# Reading a Designed Interface: A Minibinder for an Archaeal tRNA Methyltransferase

The target is tRNA (cmo5U34)-methyltransferase from Archaea, possibly a single domain of it.

Target sequence: MQRVRCRTVPFVPSPQDVVDRMLSLAELDEGEKVYDLGCGDGRILFTAARKYKATAVGVDIRTSLVHHVQSRARILRLDDRVAALNANMFSTPLQDADVITLYLTTDMLEKLKPKLLAELKPSARVVCHDFPIPGWRPIHWERFNGHTIYLYRRPDS

Starting binder sequence: VPPFTPDENPLRASARAVVREQAQDIRDLAALIAEGRAQPNAEGQLAFLIKDRKEFIREFLDQ

A model of the two together, with the target as the first chain:
Amino acid sequence: MQRVRCRTVPFVPSPQDVVDRMLSLAELDEGEKVYDLGCGDGRILFTAARKYKATAVGVDIRTSLVHHVQSRARILRLDDRVAALNANMFSTPLQDADVITLYLTTDMLEKLKPKLLAELKPSARVVCHDFPIPGWRPIHWERFNGHTIYLYRRPDS
Amino acid sequence: VPPFTPDENPLRASARAVVREQAQDIRDLAALIAEGRAQPNAEGQLAFLIKDRKEFIREFLDQ
């Protein structure tokens, strides 16, 4: 018996002040590359590009959001620094990432862990909004404006 | 894509699609709350989503 489907996991963006704090904690530097997995409207990407002069790659399966980010990047003349990919985050290579930003459920983080371990370079930082990576020890965590932010480096493996 | 008049925001079509998805996210979260299946902070998240969507509309659609 099939029930009416009204249960999707809704997208909830990170508030801008949390975005600002996440990138600050990662010590994002000019010329570094940020990946935002589940990028939504791209607020992390544009903050990274405009404030930090970084390059940023967003990944999202929702075509409308990716198109919006691409259009905004062109209008702001940031399309040389901001890219949005309509793709599955599990199949997106991460070897060139300096910073990964994540606002994903615990179940999604558990599934992503093997990919992070296999693909991240040793110098990469991972910053999580509200949900920690299961079994990883953060090098820093804090409460900030009603949210929790976790900072990681790749564990030795 | 057809050209706009000179005073149209070129982002409006993509923004309308985003606003529809935001509305669906709000409905989905509200349904989870009504069913007693939402996470403990869901009421705060719902208030945030409603506020965030209003701000998005103001930025990209009310110009």

Every structure and every binding effect described here is computed, not measured.

## 1. E21→S

The starting binder is the first incumbent. Its E21, on helix 1, lightly touches the target's R62 and S64. The change swaps a long acidic side chain for a short polar one. Could E21→S boost the binder's affinity for the target?

Prediction: No, it likely reduces binding, and the incumbent stays. The model doesn't place this variant reliably, so no new contacts can be read. Losing a negative charge close to R62 is a likely reason.

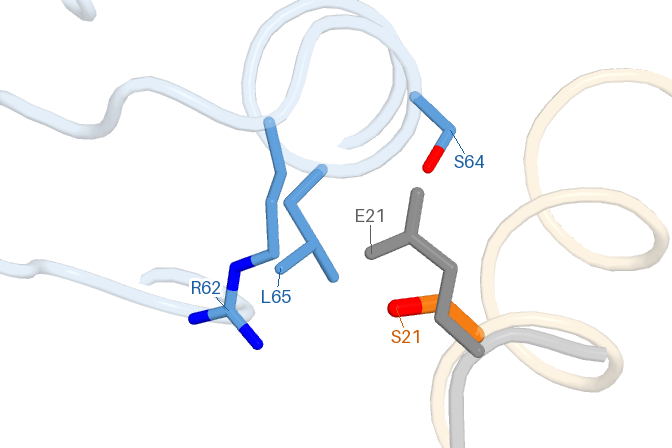
E21→S with the target's R62, S64 and L65; the old side chain is gray, the new one orange and the target's residues blue. In every panel, a dashed line is a polar contact in that particular model; the description keeps to bonds found in a majority of the models.

## 2. A15→K and E21→R

Both changes sit on helix 1. A15 grazes the target's H68, while E21 lies near R62 and S64. Each position receives a long, positively charged side chain. How does this pair of changes alter the interaction between binder and target?

Prediction: The interaction is greatly diminished, so the incumbent stays. The variant has no dependable placement on the target. Arginine at position 21 probably repels R62, but the changes come together, so their shares can't be separated.

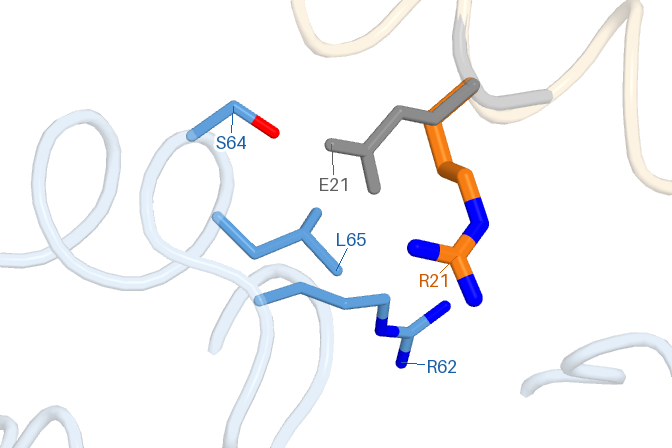
E21→R, laid onto the earlier design's pose, with the target's R62, S64 and L65.

## 3. L11→H and A31→V

L11, on helix 1, rests against the target's S71, R72 and I75. A31, on the same helix, has no steady contact with the target. Does the variant carrying both changes weaken or strengthen the binder's association with the target?

Prediction: It weakens it by a large margin, and the incumbent is kept. The modelled pose is too uncertain to show what H11 touches. Histidine is more polar than leucine and probably suits the contact with I75 less well, though A31→V may contribute.

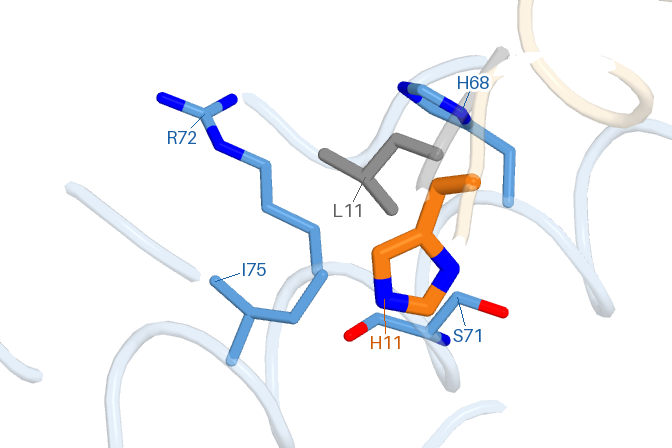
L11→H, laid onto the earlier design's pose, with the target's H68, S71, R72 and I75.

## 4. P10→Y and V18→H

P10, near the start of helix 1, brushes the target's I75. V18, further along the helix, nestles against L65 and H68. One change adds a large aromatic ring, and the other replaces a greasy side chain with a more polar one. Could the pair improve binding?

Prediction: No, it likely reduces binding, and the incumbent stays in place. The new contacts can't be read with confidence. Histidine is probably a poorer partner for L65 than valine, but the bulk of Y10 could matter too.

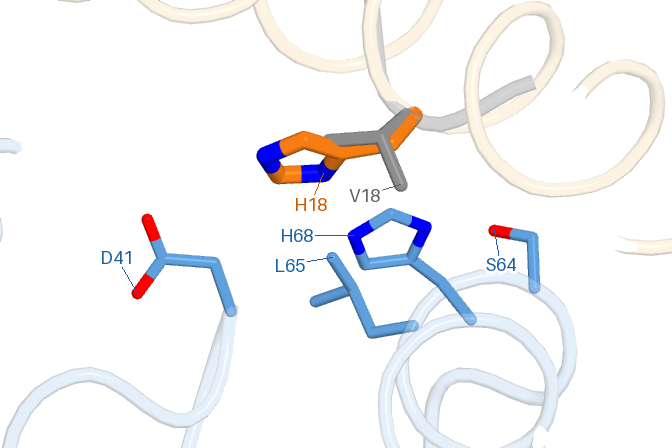
V18→H with the target's D41, S64, L65 and H68.

## 5. A17→I and E55→Q

A17, on helix 1, makes only slight contact with the target's S64. E55, on helix 2, has no steady target contact. The changes enlarge a greasy side chain and remove a negative charge. How do they alter the interaction between binder and target?

Prediction: The interaction is enhanced, and this variant becomes the incumbent. I17 still only skims S64, and Q55 still touches nothing steadily. The listed contacts therefore don't explain the gain, nor do they show which change matters.

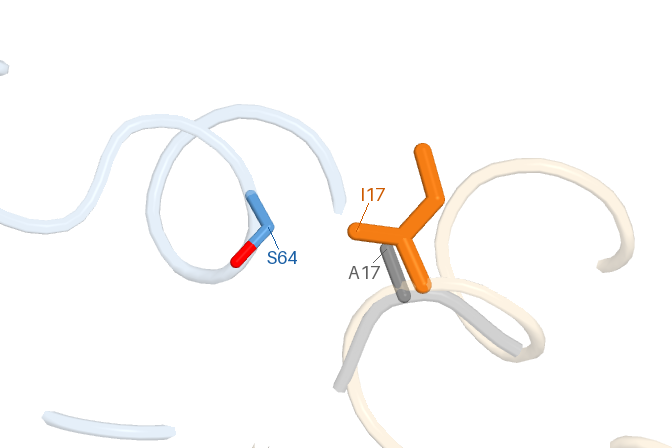
A17→I with the target's S64.

## 6. L11→E and E21→M

In the new incumbent, L11 lies against the target's H68, S71, R72 and I75, and E21 hydrogen-bonds to S64. This variant puts an acid where the greasy residue was, and a greasy residue where the acid was. Does it weaken or strengthen the association?

Prediction: It weakens it greatly, so both changes are dropped. The model offers no trustworthy pose. A charged side chain probably fits poorly beside I75, even with R72 nearby, but losing E21 may also count.

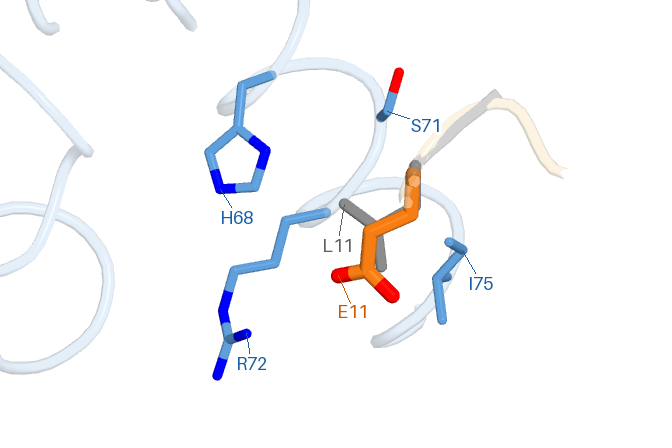
L11→E with the target's H68, S71, R72 and I75.

## 7. D52→K and E59→V

Both residues are acids on helix 2. D52 forms a salt bridge with the target's R43, though it also sits close to the like-charged D41. E59 forms a salt bridge with R72. Could replacing them with lysine and valine boost binding?

Prediction: No, it likely reduces binding by a wide margin, and the incumbent remains. The variant's position on the target is unclear. The likely reason is charge: both salt bridges lose their acid, and K52 would face R43 with a matching positive charge.

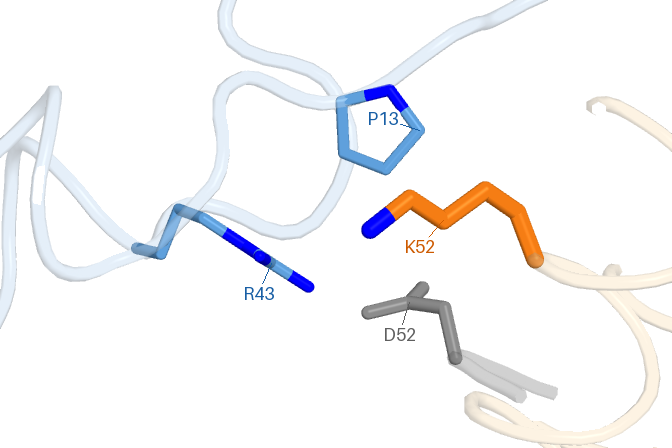
D52→K with the target's P13 and R43.

## 8. F48→M

F48, on helix 2, rests against the target's V12, P13 and P15. The change keeps a greasy side chain but removes the aromatic ring. How does it alter the interaction between binder and target?

Prediction: The interaction is diminished, and F48 is retained. M48 still meets V12 and P15 and picks up H147, while the binder's D52 now leans on P13. These contacts apparently don't make up for the flat, rigid ring beside the prolines.

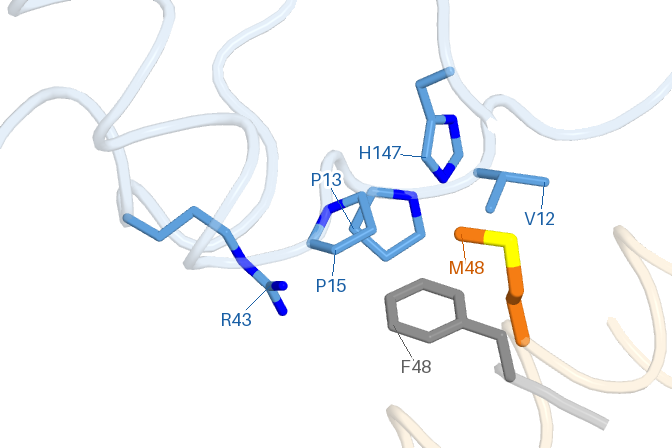
F48→M with the target's V12, P13, P15, R43 and H147.

## 9. D52→L

D52 returns, this time changed alone. In the incumbent it pairs with the target's R43 and sits near D41. Leucine removes both the attraction and the repulsion. Does the variant weaken or strengthen the association?

Prediction: It weakens it, so the incumbent holds. L52 settles against P13 instead. That greasy contact probably doesn't repay the lost salt bridge to R43.

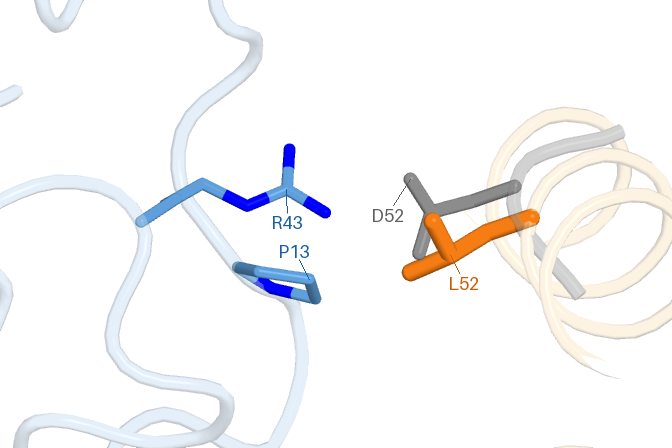
D52→L with the target's P13 and R43.

## 10. L11→R and F60→L

L11, on helix 1, covers parts of the target's H68, S71, R72 and I75. F60, near the end of helix 2, also lies against H68 and R72. Could a positive charge at 11 and a smaller, non-aromatic side chain at 60 boost binding?

Prediction: No, it likely reduces binding severely, and neither change is kept. The pose is too uncertain for new contacts to be read. R11 probably repels R72, but the loss of the F60 ring can't be ruled out as a cause.

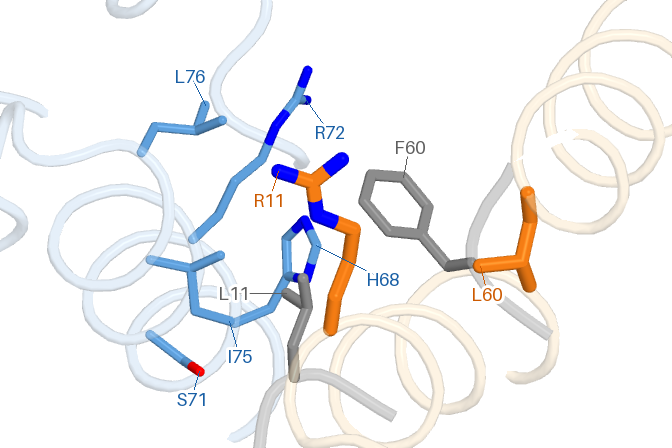
L11→R and F60→L with the target's H68, S71, R72, I75 and L76.

## 11. P3→N and E21→W

P3 lies in the loop before helix 1 and has no steady target contact. E21 hydrogen-bonds to the target's S64. The variant places a polar residue in the loop and a large aromatic one on the helix. How do these changes alter the interaction?

Prediction: The interaction is greatly diminished, and the incumbent is unchanged. No clear placement emerges. Tryptophan lacks the acid's negative charge near R62, a plausible cause, although P3→N is mixed into the result.

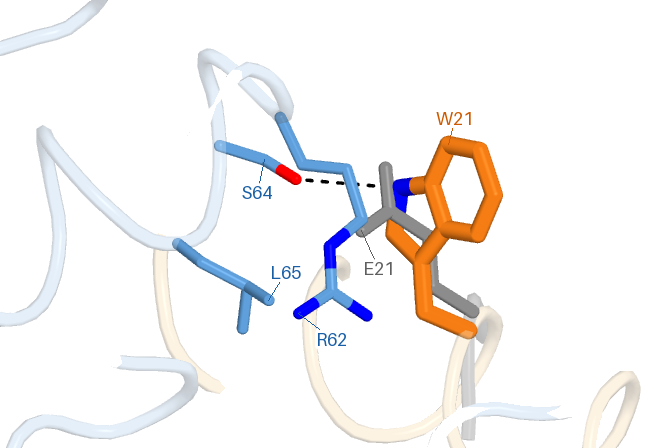
E21→W with the target's R62, S64 and L65.

## 12. P3→S and Q45→L

P3 again has no steady contact with the target. Q45, early in helix 2, rests on V12. Leucine makes that position greasy, which might seem to suit a valine. Does the variant weaken or strengthen the association?

Prediction: It weakens it greatly, and the incumbent stays. The model can't settle on a pose, so the contacts don't show why. Either change, or both, could be responsible.

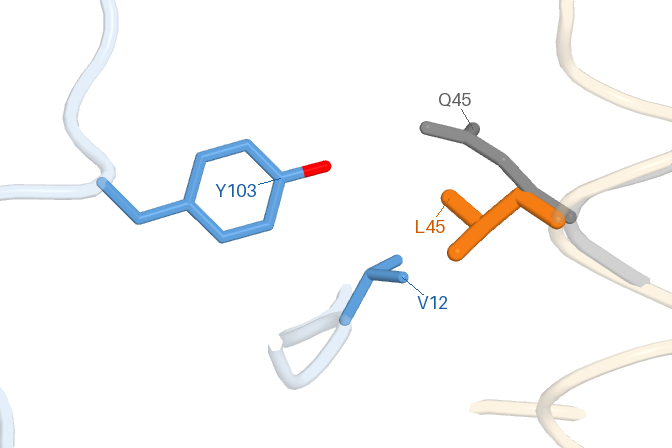
Q45→L, laid onto the earlier design's pose, with the target's V12 and Y103.

## 13. D52→E and F60→A

D52 pairs with the target's R43 near D41, and F60 covers H68 and R72. The first change keeps the negative charge on a longer side chain. The second removes an aromatic ring. Could the pair boost binding?

Prediction: No, it likely reduces binding, so the incumbent is kept. The variant isn't placed confidently. Losing the broad surface of F60 is a plausible cause, but the longer acid at 52 may also be at fault.

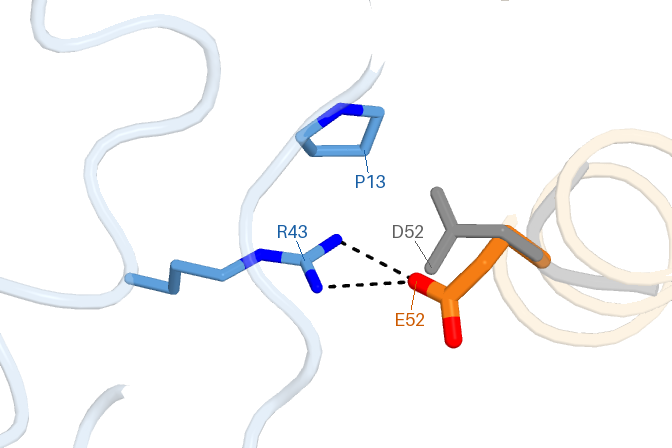
D52→E with the target's P13 and R43.

## 14. P10→A

P10, near the start of helix 1, just reaches the target's S71 in the incumbent. Here it alone changes, to a smaller side chain. How does that alter the interaction between binder and target?

Prediction: The interaction is enhanced, and this variant becomes the incumbent. A10 touches S71 as lightly as before, but the binder's D7 now rests against I75. The smaller residue may give the start of the helix room to settle closer.

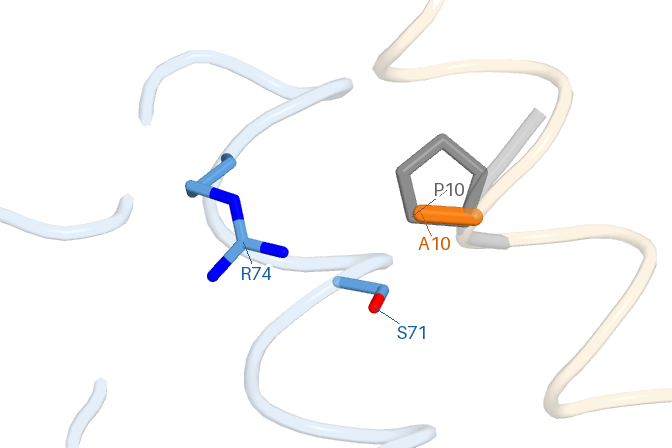
P10→A with the target's S71 and R74.

## 15. E8→D and F48→L

E8, at the start of helix 1, lies against the target's I75. F48, on helix 2, meets V12, P13 and P15. One change shortens an acid, and the other swaps an aromatic ring for a smaller greasy side chain. Does the variant weaken or strengthen the association?

Prediction: It weakens it by a large margin, and the incumbent stays. Its pose is unreliable. The missing ring at 48 is a likely contributor, though E8→D clouds the result.

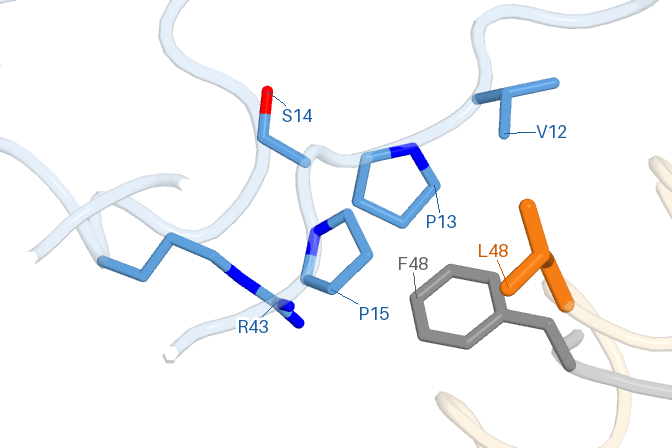
F48→L with the target's V12, P13, S14, P15 and R43.

## 16. S14→T and A38→G

S14, on helix 1, hydrogen-bonds to the target's H68 and rests against it. A38, in the loop between the helices, has no steady target contact. Could threonine at 14 and glycine at 38 boost binding?

Prediction: Yes, the pair likely boosts binding, and the variant becomes the incumbent. T14 keeps the hydrogen bond to H68 and also reaches H67, while G38 touches nothing steadily. Threonine's extra methyl group may help, but A38→G isn't tested separately.

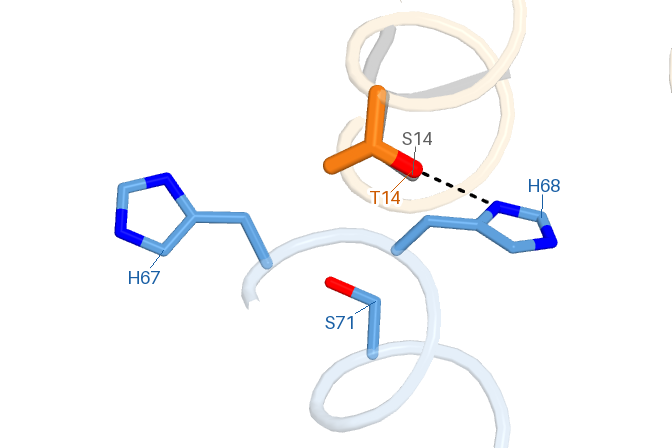
S14→T with the target's H67, H68 and S71.

## 17. K54→P

K54 lies within helix 2 and has no steady target contact. The change replaces a flexible, charged side chain with a rigid proline. How does it alter the interaction between binder and target?

Prediction: The interaction is greatly diminished, so K54 stays. P54 touches nothing steadily either, but contacts shift elsewhere. The binder's Q39 now meets T105 and F131, and N41 hydrogen-bonds to D130, while V18 loses H68 and F48 loses V12. Proline tends to break helices, which probably disturbs the whole arrangement.

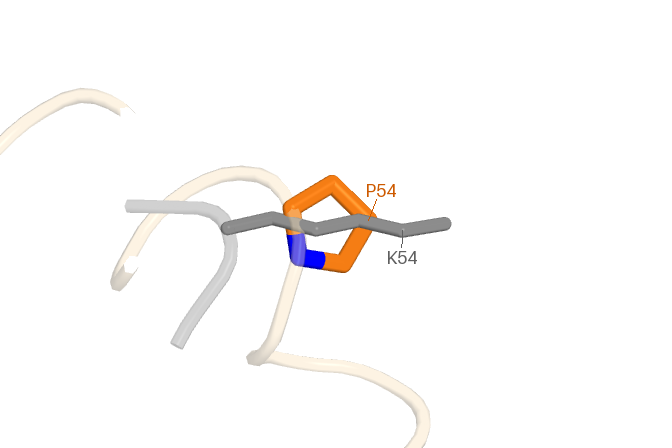
K54→P, with no target residue close enough to be drawn.

## 18. N9→L and A34→R

Both residues are on helix 1, and neither has steady contact with the target. The variant makes position 9 greasy and position 34 positively charged. Does it weaken or strengthen the association?

Prediction: It strengthens it, and both changes are carried forward. L9 and R34 still have no steady target contact, so the interface doesn't explain the gain. Nor is it clear which change is responsible.

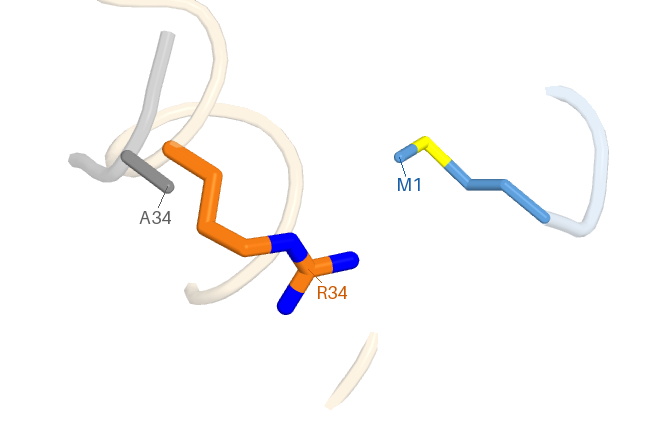
A34→R with the target's M1.

## The best design

The variant from trial 18 is the best overall, and its predicted binding is far better than the start's. It carries N9→L, P10→A, S14→T, A17→I, A34→R, A38→G and E55→Q.

Final binder sequence: VPPFTPDELALRATARIVVREQAQDIRDLAALIREGRGQPNAEGQLAFLIKDRKQFIREFLDQ

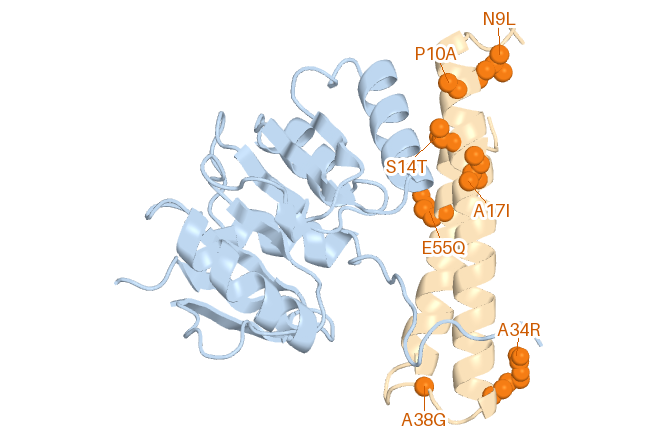
The whole final complex, with the target in pale blue, the binder in pale orange and the side chains that differ from the start as orange spheres.

## What this target wants from a binder

The predictions favor a two-helix binder that combines greasy contacts with well-placed acids. On helix 1, L11 covers S71, R72 and I75, and V18 sits by S64, L65 and H68. Histidine, glutamate and arginine at 11 all accompany large predicted losses, and histidine at 18 a plain one. Each came with a second change, so the case for greasy residues here is strong at 11 and tentative at 18.

On helix 2, F48 meets V12, P13 and P15. Methionine alone is predicted to be worse, so an aromatic ring looks preferable. F60, against H68 and R72, may matter in the same way, but it was never changed alone.

Acids suit the basic patches. D52 pairs with R43, and changing it to leucine alone costs predicted binding. E59 pairs with R72, though its only test also altered D52. E21 is best left as glutamate: serine alone is predicted to be worse, and no other replacement tried there does better.

Small refinements can help where contact is light. Alanine is favored over proline at 10, and threonine at 14 fits the histidine pair H67 and H68, with some doubt because A38→G came with it. The gains that include positions 9, 17, 34, 38 and 55 are real in the predictions but unexplained by contacts.

What to avoid follows from this: polar or charged side chains at 11, positive charge facing R43, and proline within helix 2, which is predicted to be costly even at a position that never touches the target.